# An antibody Fv against mouse S100-A8

The binder covers a largely helical surface of mouse protein S100-A8, where lysines and threonines lie beside a glutamate and a loop tyrosine. It is an antibody Fv, and both of its chains reach this surface through their complementarity-determining regions (CDRs).

Target sequence: PSELEKALSNLIDVYHNYSNIQGNHHALYKNDFKKMVTTECPQFVQNINIENLFRELDINSDNAINFEEFLAMVIKVGVASHKDSHKE

Starting Fv: VH: QITLKESGPTLVKPTQTLTLTCSFSGFSLSTEGVSVGWIRQPPGKALEWLALINGRDKKLHTTSLKTRLTISKDTSKNQVVLTMTNMDPVDTATYYCARVTGDSPDTDEFIDIWGQGTTVTVSS VL: ELVLTQPPSVSAAPGQKVTISCSGSSSNIRVFGVSWYQQLPGTAPKLLIYDSSKRPSGIPDRFSGSKSGTSATLGITGLQTGDEADYYCGTFDASRRQDVFGGGTELTVL

Here is the predicted structure of the unmutated complex.
């Protein structure tokens, strides 16, 4: 697989590692979300309110993060990391 | 009534492998949000967390002992098994199994029920 | 080396109040709920407090818990001789990807 395909597979694996299966989809509840972001994005979480981030990402207000909502977080982290890569 | 009971040898020799079984009743690992964990306590010393397993076979191990520990389950028998290789006298301790749960998706997990513990001595 | 630091011992007279601290870090107590366990001599530990401040059924309200920043506190009022025990805090530590306990605090009621 290509490097991009590997990166996408890794993102999927991270989400699946922390989420629970509900029927035919995954759900990432608040406790597991906190474990995921604190473990996988330690620099990103230093300056954020994790509770507020969870509520912001939970677009459909079902108290869980689906994969699309997880990708929204990845976008935020990715944008921040990209900005840092251009700094001295 | 929820209970957990540890069983296995009480005396092992250095370098041997320890196998402990946690037999529990009153709950099932098939229940979402429930895990079984292992904790040990050397004589006169603090509690030390060892490992955890849930019904979906998700496992965590203390990093310092990860290469020596294996945790497995048999959901139909309500059993969890801990195996620890290359035993040493410093591993002498009381070993507890325990139920780990949360009371809602918003509540962080905690140990709610402990087994009585089994004392394992590692000596020649 | 301990991730969570507790005082080794505390003491107070019957009827008085005592607090037991648990100091951690941004990878544990700042983010995750803290639990407290009582271990009476010769027995297995018992849950006293979960999610930093909640009491399970059967635990009297003279036991209380709180946290602020990277520290958690167990409070015990109306001390009784039956409270003599070791007390442990516990939580999840993201930097180690595991649960951790404090070193324990021996409570003496004098």
């Amino acid at each position: 697989p290509s490097e991009l395909e590997k990166a996408l597979s890794n993102l999927i694996d991270v989400y699946h590692n922390y989420s629970n299966i509900q029927g035919n989809h995954h759900a990432l509840y608040k406790n597991d979300f906190k474990k995921m972001v604190t473990t996988e994005c330690p620099q990103f979480v230093q300056n954020i309110n994790i509770e507020n981030l969870f509520r912001e990402l939970d677009i459909n207000s079902d108290n869980a993060i689906n994969f699309e909502e997880f990708l929204a977080m990845v976008i935020k982290v990715g944008v921040a990391s990209h900005k840092d890569s251009h700094k001295e | 009534q929820i209970t957990l009971k540890e069983s296995g040898p009480t005396l092992v020799k250095p370098t041997q492998t320890l196998t402990l079984t946690c037999s529990f009743s009153g709950f099932s690992l098939s229940t979402e949000g429930v895990s079984v964990g292992w904790i040990r306590q050397p004589p006169g010393k603090a509690l030390e967390w060892l490992a955890l397993i849930n019904g979906r076979d998700k496992k965590l191990h203390t990093t310092s002992l990860k290469t020596r520990l294996t945790i497995s389950k048999d959901t139909s028998k309500n059993q969890v098994v801990l195996t620890m290789t290359n035993m040493d006298p410093v591993d002498t301790a009381t070993y507890y199994c325990a139920r780990v749960t949360g009371d809602s998706p918003d509540t962080d997990e905690f140990i709610d029920i402990w087994g009585q513990g089994t004392t394992v001595t590692v000596s020649s | 080396e301990l991730v969570l630091t507790q005082p080794p011992s505390v003491s107070a007279a019957p009827g008085q109040k005592v607090t037991i601290s648990c100091s951690g870090s941004s990878s544990n107590i700042r983010v995750f709920g803290v639990s407290w366990y009582q271990q009476l001599p010769g027995t297995a530990p018992k849950l006293l407090i979960y999610d930093s401040s909640k009491r399970p059924s059967g635990i009297p309200d003279r036991f209380s818990g709180s946290k602020s920043g990277t520290s958690a506190t167990l409070g015990i009022t109306g001390l009784q001789t039956g409270d003599e025990a070791d007390y442990y805090c516990g939580t999840f530590d993201a930097s180690r990807r595991q649960d951790v306990f404090g070193g324990g605090t021996e409570l003496t009621v004098l």

Every structure and every effect on binding described here is computed by a prediction model, and none is measured. Numbering is sequential along each chain shown and follows no antibody convention. Each candidate is built on the parent sequence, the best design so far, and is compared with it.

## CDR-H3 and CDR-L1 at the lysine pair

The first candidate, heavy-chain D108->G / light-chain F32->V, is predicted to bind far more weakly. In the parent sequence, heavy-chain D108 in CDR-H3 hydrogen-bonds to target N31 and forms a salt bridge with target K34. Light-chain F32 in CDR-L1 rests against target K34, K35 and T38. Lysine has a long hydrocarbon stem beneath its charged tip, which makes a suitable surface for an aromatic ring.

Valine offers much less surface, while glycine removes a charge and loosens the backbone. The altered Fv cannot be placed reliably on the target, and either replacement could be responsible. Neither is kept.

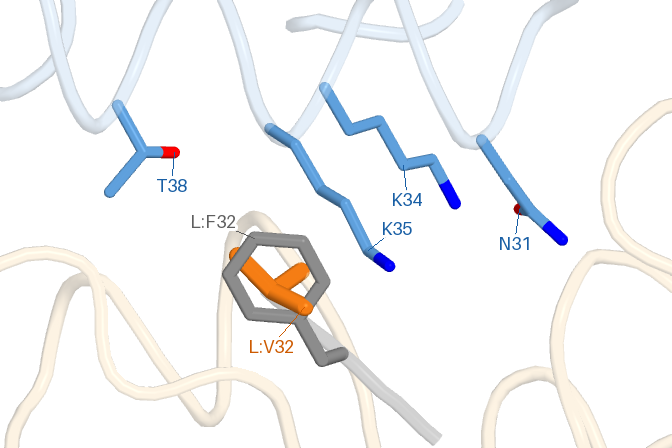
Light-chain F32->V is shown with the old side chain in gray, the new one in orange, and target N31, K34, K35 and T38 in blue. These views use one predicted model apiece and draw its polar contacts as dashes; some don't hold up in repeat predictions, and the text doesn't count them.

## CDR-L3 and the first two heavy-chain loops

With heavy-chain R56->S / light-chain F92->Y, predicted affinity increases. Heavy-chain R56 in CDR-H2 lies against target I21 and hydrogen-bonds to its backbone, whereas the short serine finds no lasting partner. In CDR-L3, tyrosine covers target K35 as phenylalanine did, preserving the ring and adding a hydroxyl.

Hydrogen bonds also appear from heavy-chain K58 to the backbone of target Y18, and from the backbone of light-chain A94 to target T39. The Fv may be settling into a more favorable position, although the two contributions cannot be separated. Both replacements enter the parent sequence.

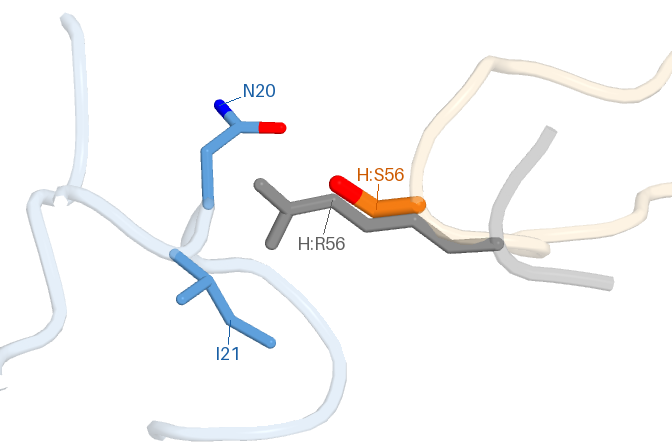
Heavy-chain R56->S is shown beside target N20 and I21.

Next, heavy-chain E32->P / light-chain A94->G gives a slight predicted gain. Heavy-chain E32 in CDR-H1 only grazes target Q22 and Y29, and proline makes no consistent contact. At light-chain position 94, glycine gives up alanine's packing against target T38 but retains the backbone hydrogen bond to target T39. Light-chain V31 now reaches target T38.

Removing a methyl group may let the light-chain loops fit the helix more comfortably, though proline could also contribute by stiffening its own loop. Both replacements are carried forward.

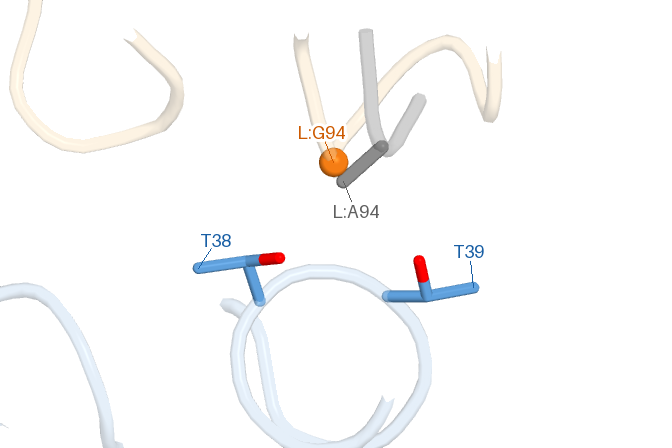
Light-chain A94->G is shown with target T38 and T39.

Light-chain Y92->K, made alone, causes a large predicted loss. The tyrosine lies against target K35, and with lysine in its place the model finds no dependable arrangement of the complex. A broad ring has become a flexible, positively charged chain beside another lysine, so lost packing and charge repulsion are both plausible causes. Tyrosine stays.

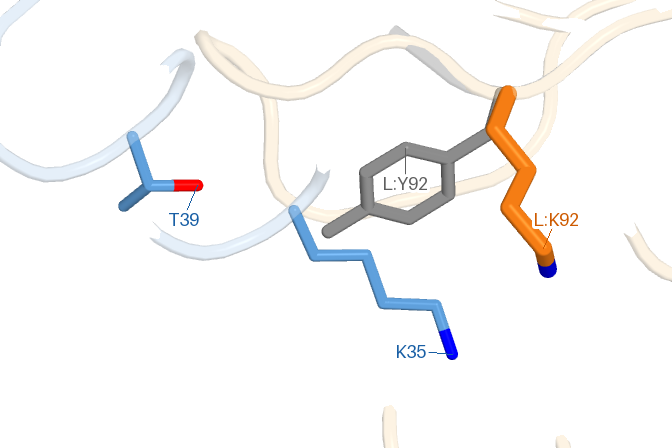
Light-chain Y92->K is shown near target K35 and T39.

The candidate with light-chain Y92->F / G94->S is expected to be a weaker binder. The restored phenylalanine still covers target K35. Serine presses against target T38, but glycine's backbone hydrogen bond to target T39 is gone. Light-chain F32 also leaves target T38, and light-chain R30 loses a hydrogen bond to the backbone of target V45.

Heavy-chain K58 picks up contacts with target H16, N17 and Y18, apparently without compensating. The serine may push the light chain out of position, but the missing tyrosine hydroxyl could matter too. The parent sequence is unchanged.

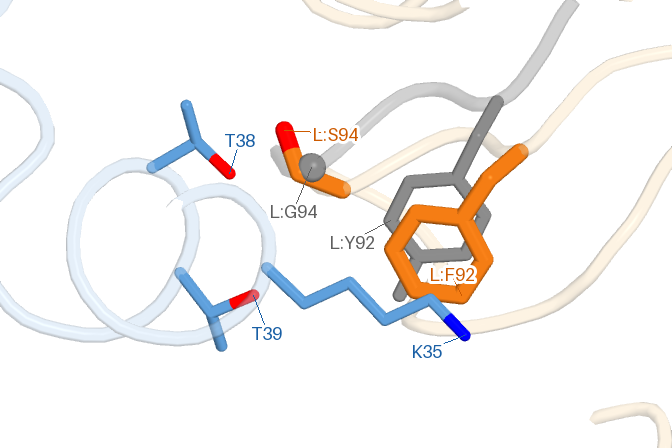
Light-chain Y92->F / G94->S is shown with target K35, T38 and T39.

## The light-chain loops and the tip of CDR-H3

Predicted affinity decreases with light-chain R30->G. This CDR-L1 arginine hydrogen-bonds to the backbone of target V45 and I48, a role suited to a long side chain tipped with hydrogen-bond donors. Glycine has no persistent contact with the target.

Elsewhere, heavy-chain K58 gains a salt bridge with target D32 but also approaches the like charge of target K35, and light-chain R97 hydrogen-bonds to target Y18. These adjustments seem not to make up for the lost anchor, and the arginine is retained.

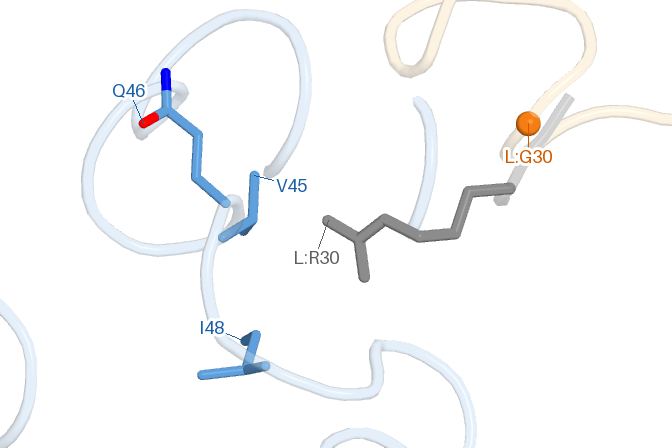
Light-chain R30->G is shown alongside target V45, Q46 and I48.

Light-chain R97->Q leaves predicted affinity about the same. This CDR-L3 arginine sits against target T39 and forms a salt bridge with target E40. Glutamine preserves the packing without the charge pair. The salt bridge therefore appears to offer little net benefit, perhaps because water solvates both charges well when they are apart. The replacement is not adopted.

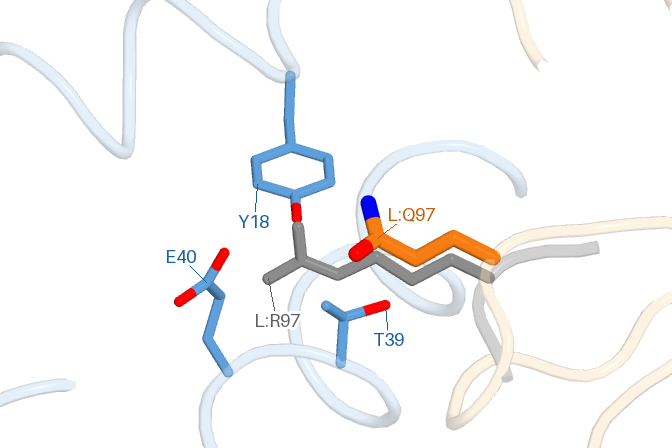
Light-chain R97->Q is shown with target Y18, T39 and E40.

Heavy-chain D108->H / light-chain S26->A is predicted to bind about as tightly as the parent sequence. Histidine gives up aspartate's salt bridge with target K34 and hydrogen-bonds to target N31 through its backbone. Heavy-chain P105 gains a backbone-to-backbone hydrogen bond with the same asparagine. In CDR-L1, serine only brushes target Q46, and alanine is similarly marginal near target T38, V45 and Q46.

The new backbone bond may offset the lost charge pair, although the two replacements could also mask each other. Neither is carried forward.

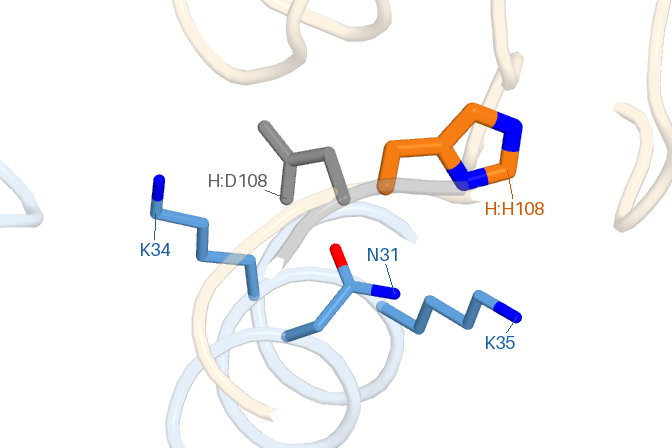
Heavy-chain D108->H is shown near target N31, K34 and K35.

For light-chain R97->T, the prediction is essentially unchanged binding. Threonine loses the salt bridge with target E40 and scarcely reaches target T39. Taken with the glutamine result, this suggests that neither the charge nor the length of this arginine is essential, however well connected it looks. The parent sequence keeps arginine.

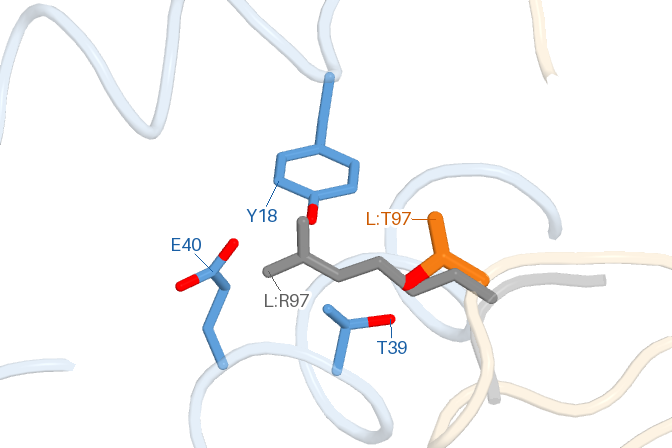
Light-chain R97->T is shown beside target Y18, T39 and E40.

Light-chain G94->T is expected to hurt binding greatly. The backbone hydrogen bond to target T39 disappears, and threonine makes only glancing contact with target T38. The disturbance spreads: light-chain R97 leaves target T39, and heavy-chain D108 loses its hydrogen bond to target N31. Heavy-chain P105 gains a backbone hydrogen bond to target K30, while heavy-chain D103 meets target Y29 but nears the negative charge of target D32.

Glycine and alanine can both support the bond to target T39, whereas the serine and threonine candidates lack it. The likely explanation is that this backbone must approach the helix closely, leaving little room for a branched side chain. Glycine remains.

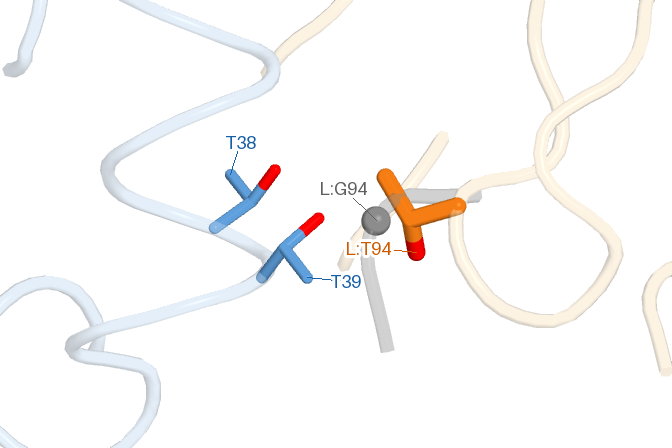
Light-chain G94->T is shown against target T38 and T39.

With heavy-chain D108->P, the Fv is predicted to bind slightly more tightly. Proline surrenders both the hydrogen bond to target N31 and the salt bridge with target K34, and it only skims the asparagine. However, the backbones of heavy-chain P105 and target N31 now hydrogen-bond, as do light-chain R97 and target Y18.

The histidine candidate has the same backbone bond without a predicted gain, so that bond alone is an incomplete explanation. Proline's ring may additionally hold CDR-H3 in a shape suited to binding. This replacement joins the parent sequence.

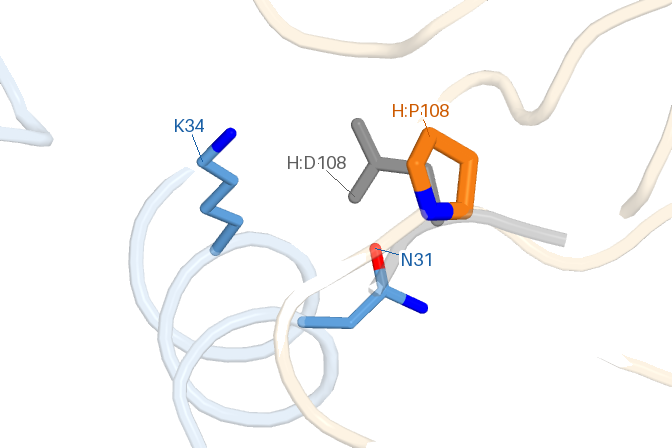
Heavy-chain D108->P is shown with target N31 and K34.

## Around target K30, N31 and K35

A large predicted loss follows heavy-chain D106->W / light-chain F32->H. In the parent sequence, heavy-chain D106 rests on target K30, and light-chain F32 spans target K34, K35 and T38. The candidate has no reliable bound structure from which to read new contacts.

Tryptophan adds bulk and removes a negative charge beside a lysine, while histidine is smaller and more polar than phenylalanine. Both candidates that replace light-chain F32 fare very poorly, which suggests that its ring matters, but each also alters CDR-H3. Both replacements are discarded.

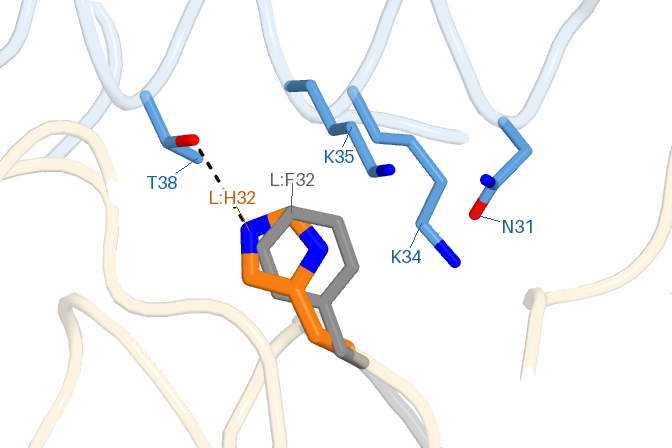
Light-chain F32->H is shown among target N31, K34, K35 and T38.

Heavy-chain T107->G / E109->D is predicted to bind more weakly. Glycine, like threonine before it, has only a faint contact with target N31, and aspartate preserves glutamate's salt bridge with target K35. What disappears is the backbone bond between heavy-chain P105 and target N31. The shorter acid may pull the loop out of position to reach its partner, or glycine may make the loop too flexible. The pair is not kept.

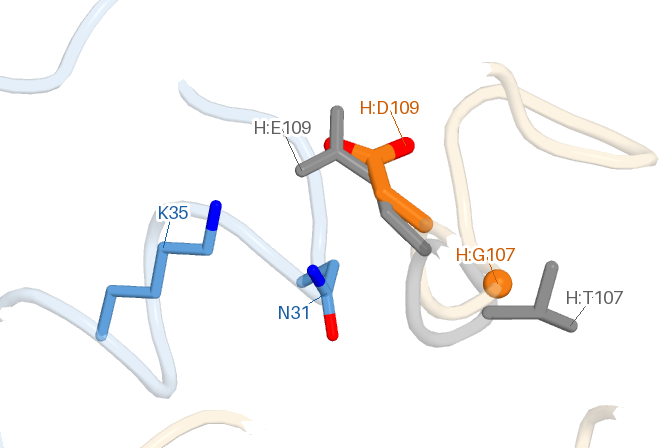
Heavy-chain T107->G / E109->D is shown with target N31 and K35.

Heavy-chain P108->F decreases predicted affinity. Phenylalanine lies against target N31 and K35, where proline hardly meets the target, but its neighbors are disturbed. Heavy-chain P105 leaves target Y29, heavy-chain D106 leaves target K30, and heavy-chain E109 approaches the like charge of target D32.

The backbones of heavy-chain P105 and T107 form new hydrogen bonds to target N31, yet the earlier backbone-to-backbone bond is lost. Better packing at one position seems to come at the expense of the whole loop's fit, and proline stays.

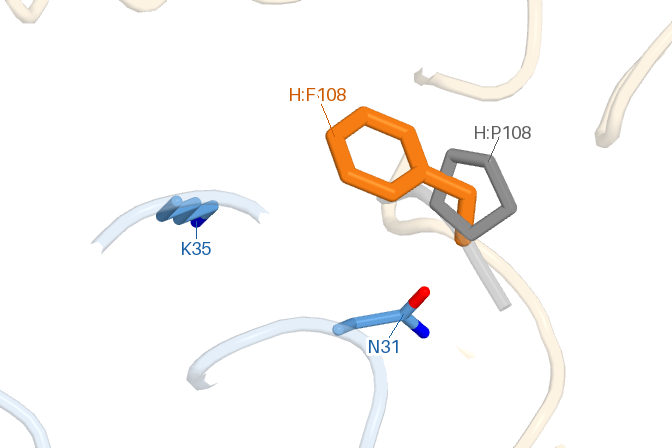
Heavy-chain P108->F is shown beside target N31 and K35.

## CDR-H1 and CDR-L1

Heavy-chain P32->R / light-chain V31->I makes no appreciable difference to predicted affinity. Neither proline nor arginine engages the target consistently. Isoleucine keeps valine's packing against target K34, T38 and I50, as suits a similar hydrophobic side chain, but lacks its backbone hydrogen bond to target K34.

Light-chain R97 trades packing against target T39 for a hydrogen bond to the backbone of target N17, and heavy-chain K58 loses one to the backbone of target S19. These shifts appear to have little net effect, and the parent sequence stands.

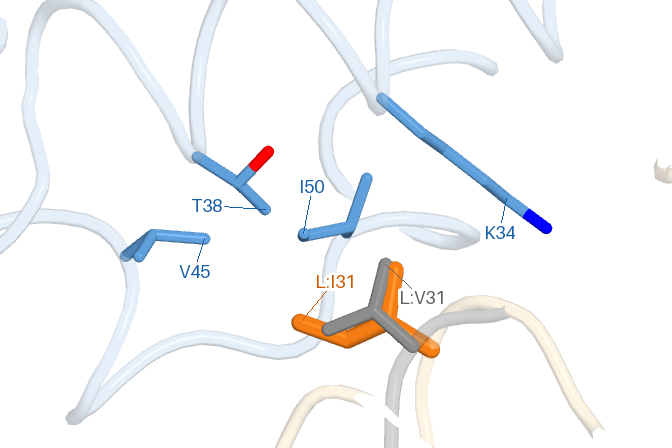
Light-chain V31->I is shown with target K34, T38, V45 and I50.

The candidate carrying heavy-chain P32->R / S35->R is expected to be a weaker binder. Neither original CDR-H1 residue holds a stable contact. Heavy-chain R32 lightly brushes target I21, Q22 and Y29, while heavy-chain R35 brings a positive charge close to target K35. Heavy-chain K58 gains packing against target N17, and light-chain R97 exchanges its hydrogen bond to target Y18 for a salt bridge with target E40.

Because heavy-chain P32->R is tolerated in the preceding candidate, repulsion from heavy-chain R35 is the likelier cause, although it is not tested alone. Neither replacement is adopted.

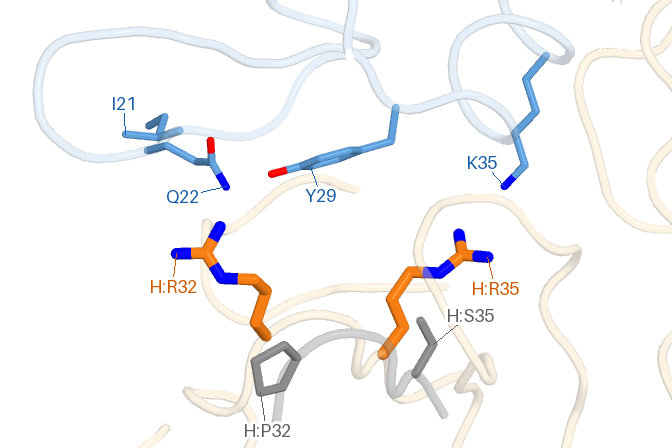
Heavy-chain P32->R / S35->R is shown near target I21, Q22, Y29 and K35.

## The whole interface

The best design carries heavy-chain E32->P / R56->S / D108->P and light-chain F92->Y / A94->G. It is predicted to bind far more tightly than the starting Fv, with moderate confidence in the modelled interface.

Final Fv: VH: QITLKESGPTLVKPTQTLTLTCSFSGFSLSTPGVSVGWIRQPPGKALEWLALINGSDKKLHTTSLKTRLTISKDTSKNQVVLTMTNMDPVDTATYYCARVTGDSPDTPEFIDIWGQGTTVTVSS VL: ELVLTQPPSVSAAPGQKVTISCSGSSSNIRVFGVSWYQQLPGTAPKLLIYDSSKRPSGIPDRFSGSKSGTSATLGITGLQTGDEADYYCGTYDGSRRQDVFGGGTELTVL

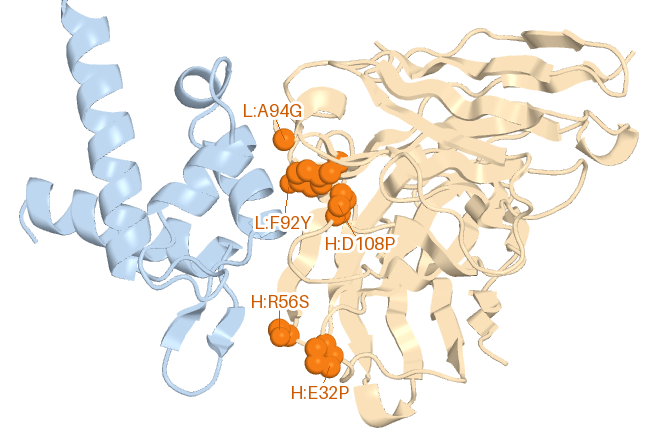
The final complex is shown with the target in pale blue, the binder in pale orange, and side chains that differ from the start as orange spheres.

The predictions favor a binder that fits closely around target K34, K35, T38 and T39. On the light chain, this means aromatic rings at position 92 and probably 32, valine or isoleucine at 31, and arginine at 30 to reach the target backbone. Light-chain position 94 is best kept very small, so that its backbone can bond to target T39, while 97 accepts neutral polar side chains.

On the heavy chain, the favored CDR-H3 places P105 against target Y29 and N31, D106 against target K30, and E109 in a salt bridge with target K35. Proline at 108 appears to support this arrangement. Heavy-chain K58 bonds to the target backbone, though its importance is untested.

The predictions argue against positive charge near target K35, branching at light-chain position 94, and a bulky phenyl ring at heavy-chain position 108. On this surface, they favor preserving the fit of the loop backbones over adding side-chain contacts that disturb it.